User: The target is a cupin domain-containing protein from Micrococcales, annotated as an (S)-ureidoglycine aminohydrolase.

Target sequence: MSYRLWAREDLRTGIWEVTPGEFKSTRPGYDEICQILSGSGTITEPDGSSFEIGPGTLFVTPAGWEGHWTIRETVRKMWVVKNVPADAEQ

Starting minibinder, 94 residues: SAAIRIKNAKDLPSSIFKFLVELIIPIKKDPDVSEELLKLLKEFLKNIRKAFKKQKGGGDDLYKFFEKLFDFFFDDNDEELDDLYDDFYKYFIQ

Predicted complex (target, then binder):
């Protein structure tokens, strides 16, 4: 579940919430700043590295990012997204 | 590209600094911003400001720029707003 709280031009911000489970996410053509408000889980990246997410975890997923999410407790996230020109992706 | 865990200011790439400026200034000036968004954004910016406070040697121009930006947002201090825009254009638009 995701909903937008504010948007202007190429910027938007809102809330995202997901119940326990696993999924893959990508960032085609945009950067995202993420603040985890509640819940718990693990993000695993293609090189095999991983990090825990929980309340207060703050991170950026740049355009072109891929990540596998393992959600253990319903995660609520504030997100801020900005489109990235194609030449500025990696 | 990998996720960037933000634990202090040195972890932020320059594109993310531009992103924060482009978010913070227009939201603060927008009369249509909901109370829900303002509360969430305050918590968000407090967490980023904590990362900036962990940085030693906070005398560089980029750190001083973001300190002004946080004061603008949290303290309604628009006394140096023109300087803030000039610094933003100098670092991120040119």

Where do they meet?

Model: Mostly on the target's strands. The binder's N-terminal loop forms backbone hydrogen bonds with target Leu58 and Val60, while two helices cover a largely hydrophobic surface including target Trp6, Ile33, Met78 and Val80. All structures and outcomes here are computed predictions, not measurements.

User: With the start as the baseline, what does Ser1Thr do?

Model: It ranks about the same. Serine at the binder's tip only grazes the target; threonine rests against target Pro62 and Trp65, without evident benefit.

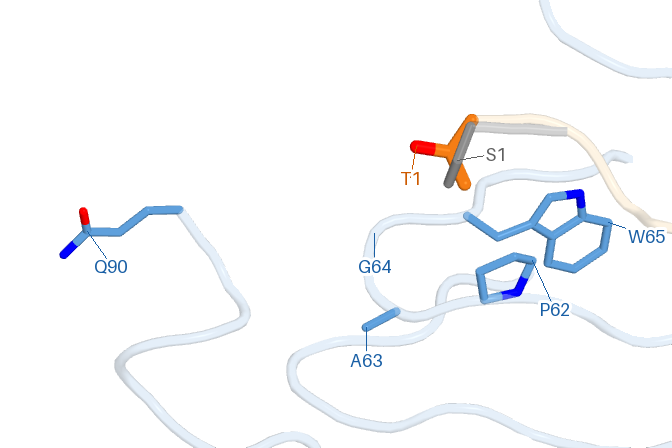
Ser1Thr, with the old side chain gray, the new one orange, and target residues including Pro62 and Trp65 blue. The close-ups each come from a single predicted structure, whose polar contacts are dashed; the discussion ignores those that don't recur across predictions.

User: And Leu40Ala, in helix 2?

Model: Predicted binding is essentially unchanged. Alanine gives up target Ile15 but still touches target Leu37 and Met78, and its backbone hydrogen-bonds to Gln35. Leucine's bulk seems dispensable.

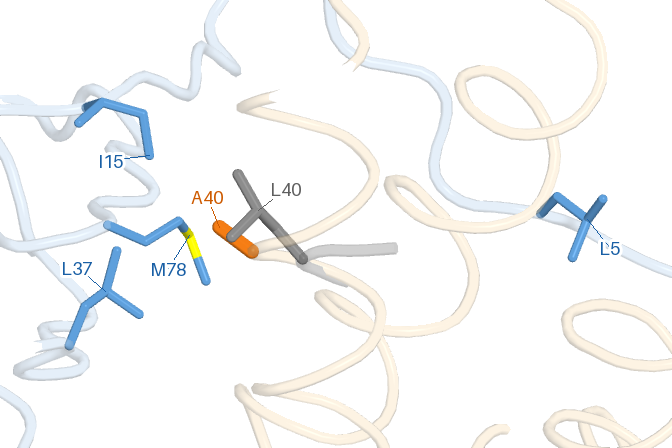
Leu40Ala beside target Ile15, Leu37 and Met78.

User: What about Ala2Lys?

Model: The ranking holds steady. Alanine has little contact, whereas lysine forms salt bridges with target Glu45 and Asp47 and a hydrogen bond with Ser49. Competition from water may offset these pairings.

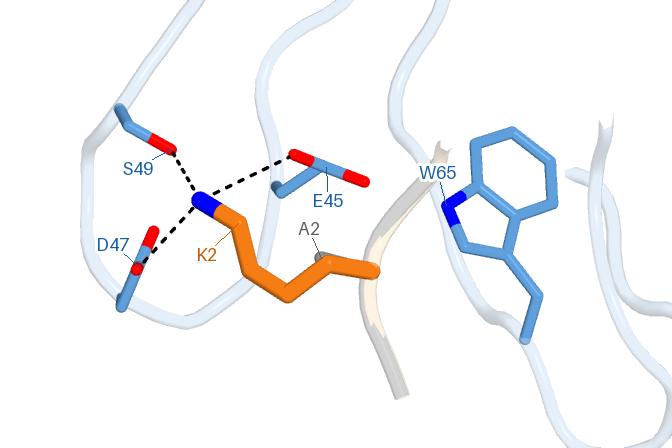
Ala2Lys with target Glu45, Asp47 and Ser49.

User: Leu20Val together with Glu43Gln?

Model: This variant is level with the baseline. Before and after, binder position 20 only brushes target Ile33, and position 43 target Gln35, which may explain the tolerance.

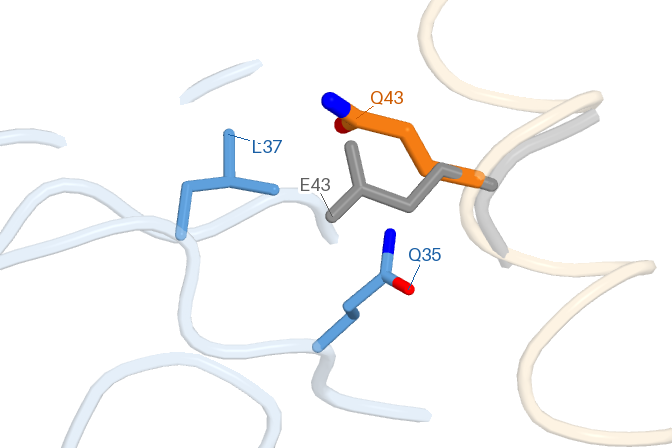
Glu43Gln near target Gln35 and Leu37.

User: What if Glu43Gln comes with Ser1Lys?

Model: There is no appreciable shift in rank. Lysine leans on target Pro62, and glutamine stays peripheral. The start remains the baseline.

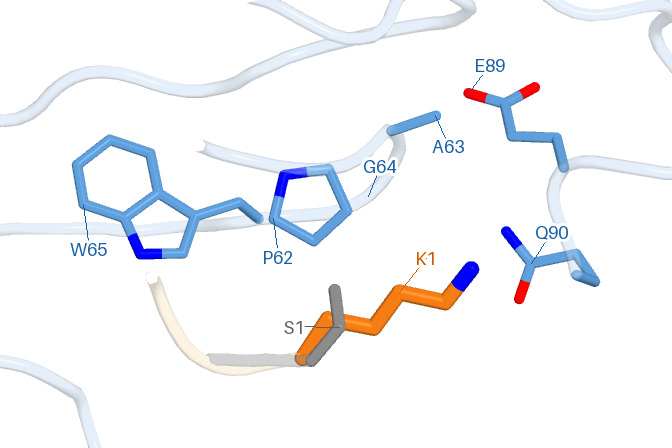
Ser1Lys near target Pro62 and Trp65.

User: How do Leu41Lys and Phe44Leu fare in helix 2?

Model: The pair ranks worse. The phenylalanine ring spans target Ile33, Gln35, Leu58, Met78 and Val80; leucine reaches only Gln35 and Met78. Lysine keeps target Met78 and adds Thr13, but brings charge to a greasy surface. Either change could be responsible.

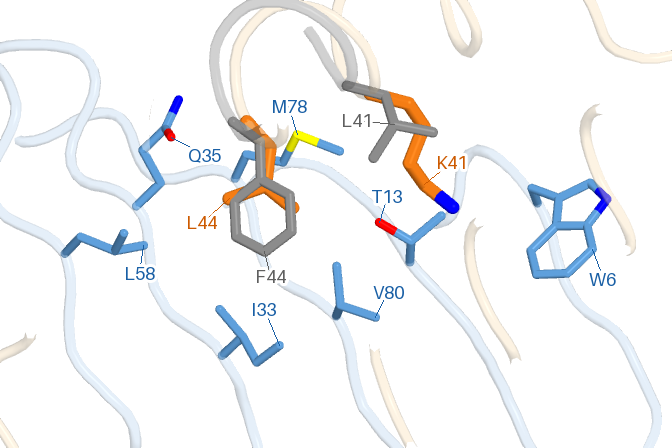
Leu41Lys and Phe44Leu with target Thr13, Ile33, Met78 and Val80.

User: Glu22Ile with Leu37Gln?

Model: They are predicted to destabilize the complex. In helix 1, position 22 trades a salt bridge with target Lys82 for contact with Leu11. In helix 2, glutamine hydrogen-bonds to the backbone of target Leu5 but loses leucine's packing against Trp6 and Thr13. Both losses plausibly matter.

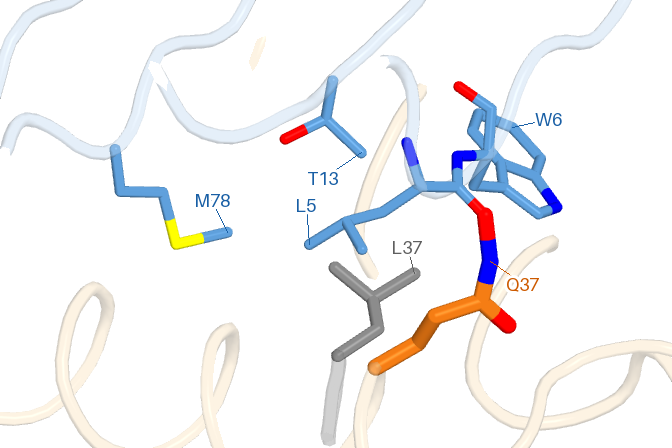
Leu37Gln beside target Leu5, Trp6 and Thr13.

User: Ala3Ile with Arg5Leu?

Model: This variant ranks better and becomes the baseline. In the N-terminal loop, isoleucine keeps alanine's backbone hydrogen bond to target Glu45 and its contact with Phe51, and extends to Phe59 and Thr61. Binder Leu5 lies against target Phe51, as arginine does. Fuller hydrophobic coverage of this aromatic patch probably helps, though neither change is tested alone.

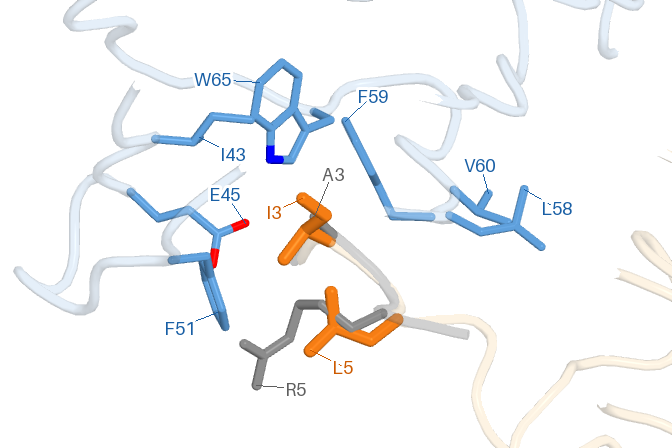
Ala3Ile and Arg5Leu with target Glu45, Phe51 and Phe59.

User: What do Ile3Arg and Ile27Val do to that baseline?

Model: They make a far poorer predicted binder. Arginine still touches target Phe51 and Phe59 but loses Thr61 and the backbone bond to Glu45, and binder Ile6 loses packing too. Valine in helix 1 retains target Trp6, so the charged residue on the aromatic patch is the likelier cause.

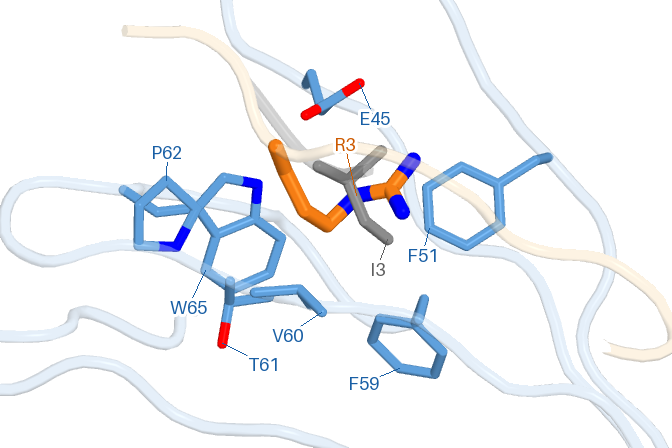
Ile3Arg among target Glu45, Phe51, Phe59 and Thr61.

User: Glu22Ser plus Leu40Phe?

Model: That combination ranks far worse. Serine forfeits the salt bridge to target Lys82. Phenylalanine adds target Leu5, Leu37 and Arg76 to leucine's contacts, but may crowd the site. The two effects cannot be separated.

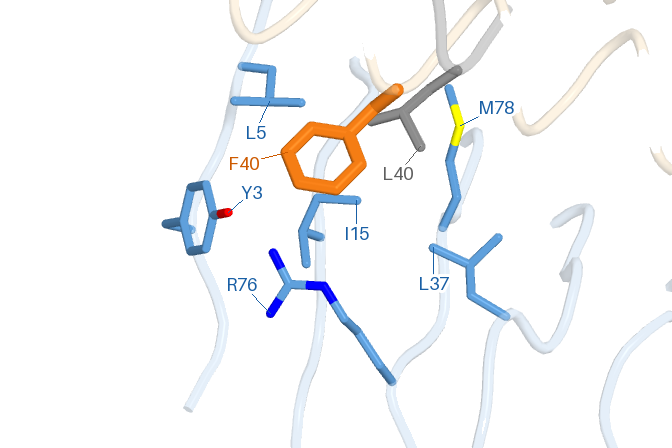
Leu40Phe with target Leu5, Ile15, Leu37, Arg76 and Met78.

User: And Leu40Met alone?

Model: It is predicted to diminish binding. Methionine keeps target Ile15 but loses Met78. Since alanine is tolerated in the starting design, the trouble may be fitting a longer side chain here.

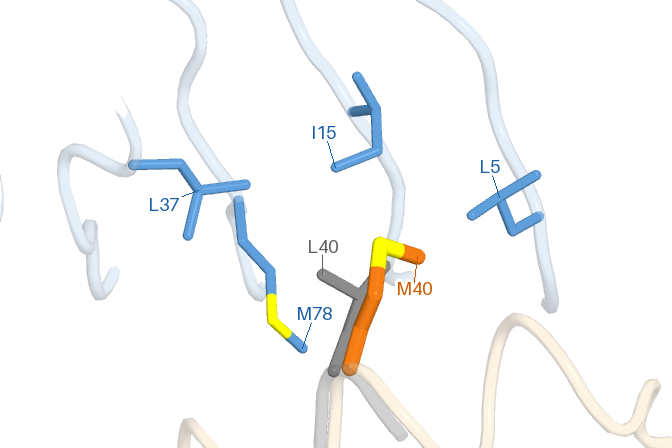
Leu40Met near target Ile15 and Met78.

User: Ile6Leu with Phe44Leu?

Model: The result is a poorer predicted binder. Binder Leu6 preserves the backbone bond to target Leu58 but no longer rests on Val60, while Leu44 falls short of target Ile33 and Val80. Both changes thin the hydrophobic packing.

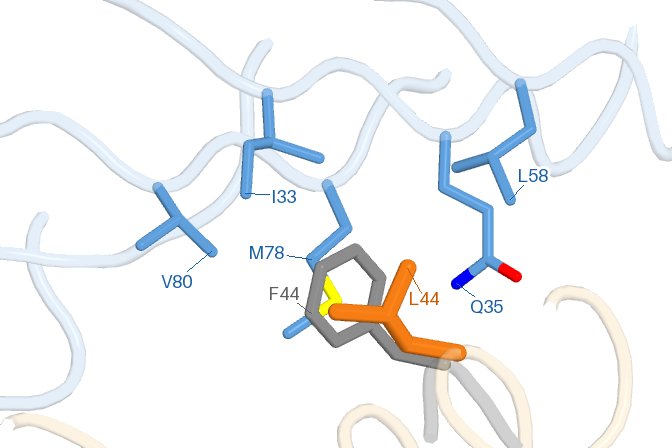
Phe44Leu with target Ile33, Leu58, Met78 and Val80.

User: What about Phe19Met, in helix 1?

Model: It is predicted to boost binding and joins the baseline. Methionine drops target Leu11 but keeps Asp31, Ile33, Val80, Val81 and Lys82. Meanwhile, binder Ile16 gains contact with target Asp31 and Ile33, and binder Leu23 with target Trp6. A flexible chain in place of a rigid ring may let the helix settle more snugly.

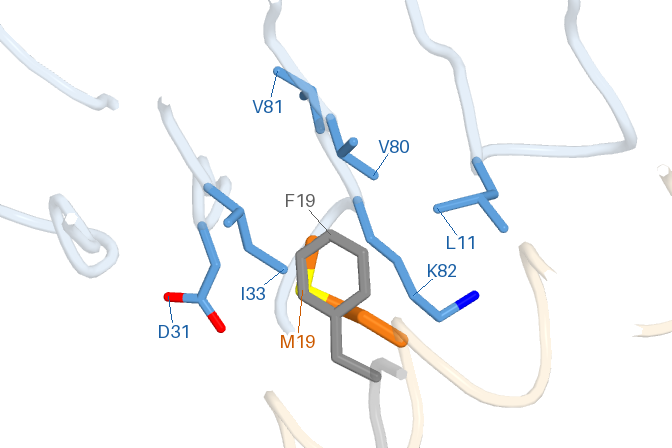
Phe19Met among target Leu11, Asp31, Ile33, Val80 and Lys82.

User: How does Ile4His compare?

Model: It ranks worse. The loop's backbone bond to target Val60 persists, and histidine adds contact with Pro62. However, binder Ile3 loses target Ile43 and Trp65, and binder Ser1 loses its hydrogen bond to Trp65, suggesting a shifted loop.

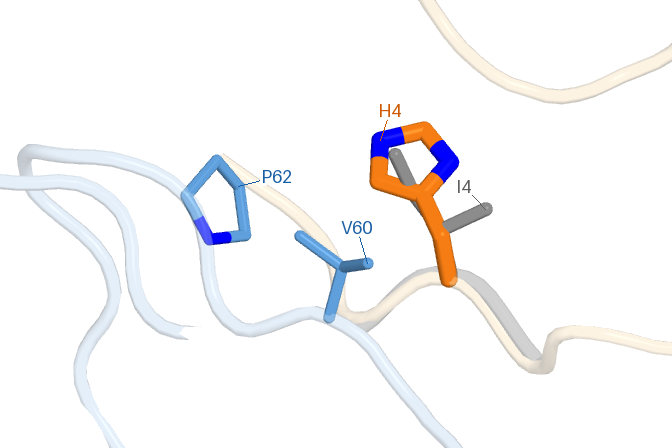
Ile4His beside target Val60 and Pro62.

User: And Ile4Ser?

Model: Serine is predicted to destabilize the complex. The bond to target Val60 again survives, yet binder Ser1 loses its bond to target Trp65, and binder Ile3 its contact with target Ile43. Beta-branched isoleucine favors an extended backbone and may thereby position its neighbors.

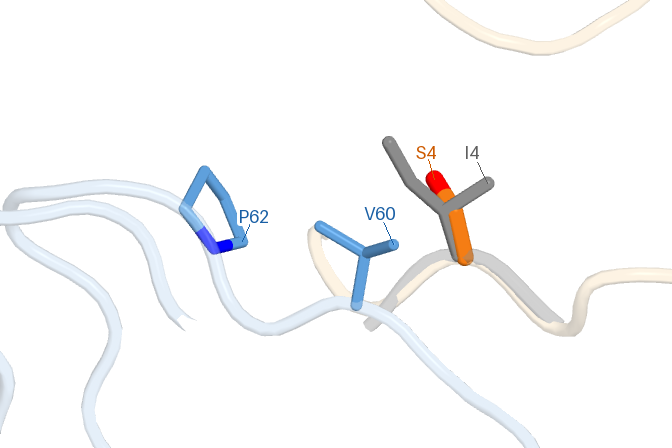
Ile4Ser beside target Val60 and Pro62.

User: What happens with Leu23Ala?

Model: Predicted binding is greatly diminished. From helix 1, leucine reaches target Trp6, Leu11, Thr13 and Val80. Alanine touches only Leu11, probably leaving a cavity within the interface.

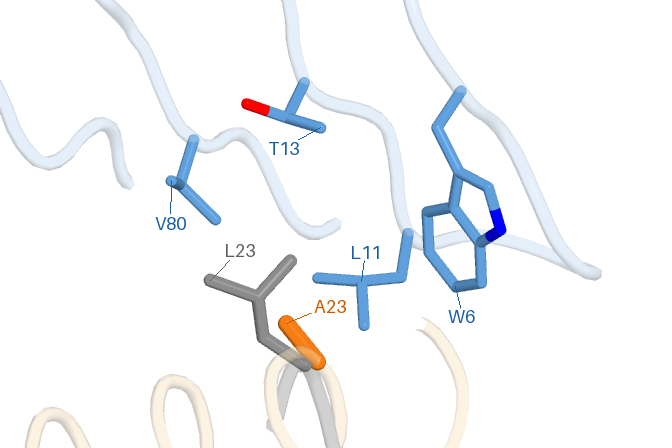
Leu23Ala with target Trp6, Leu11, Thr13 and Val80.

User: Ile4Asn combined with Phe44Leu?

Model: Together they rank worse. Asparagine loses the backbone bond to target Val60, and leucine again misses target Ile33 and Val80. Every variant containing Phe44Leu fares worse, though each also carries another change.

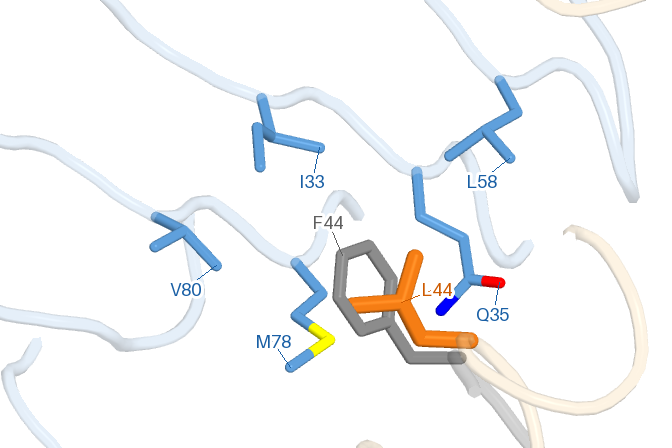
Phe44Leu near target Ile33, Gln35, Met78 and Val80.

User: And Ile48Val, in helix 2?

Model: It ranks about the same, so the baseline stays. The shorter valine still meets target Leu58, apparently making the extra carbon unnecessary.

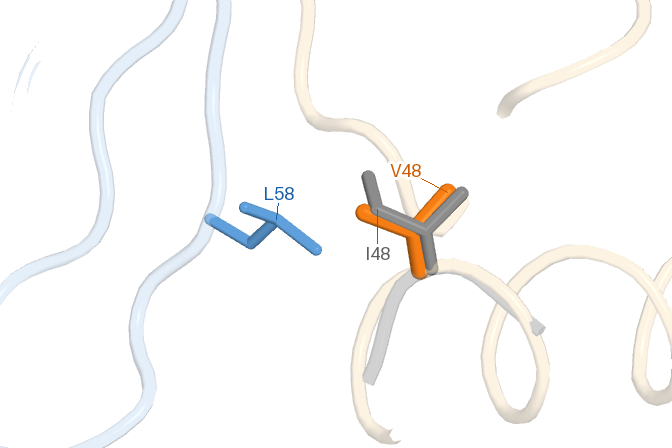
Ile48Val against target Leu58.

User: Which design is best overall?

Model: The one carrying Ala3Ile, Arg5Leu and Phe19Met. It ranks far better than the start, and its interface is confidently predicted.

Final sequence: SAIILIKNAKDLPSSIFKMLVELIIPIKKDPDVSEELLKLLKEFLKNIRKAFKKQKGGGDDLYKFFEKLFDFFFDDNDEELDDLYDDFYKYFIQ

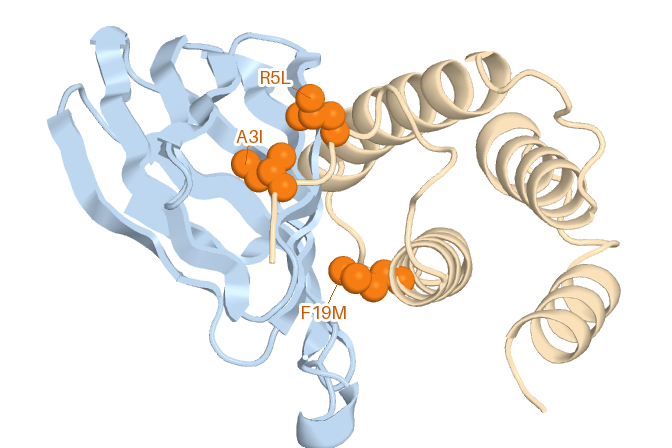
The final complex, with the target pale blue, the binder pale orange, and side chains differing from the start as orange spheres.

User: What does this target want from a binder?

Model: The predictions favor well-fitted hydrophobic side chains along the loop and both helices. In the binder's loop, that means Ile3 and Leu5 over the patch around target Phe51, with isoleucines at 4 and 6 supporting backbone pairing to target Val60 and Leu58.

On the helices, they favor flexible Met19 and a full-sized Leu23. Paired changes suggest, less firmly, keeping aromatic Phe44, binder Leu37 against target Trp6, and acidic Glu22 opposite target Lys82.

Binder positions 1, 2, 20, 43 and 48 tolerate the changes tried. The predictions argue against truncating Leu23, polar residues at 4, side chains longer than leucine at 40, and probably arginine at 3. Extra contacts at the edge do not by themselves improve predicted binding.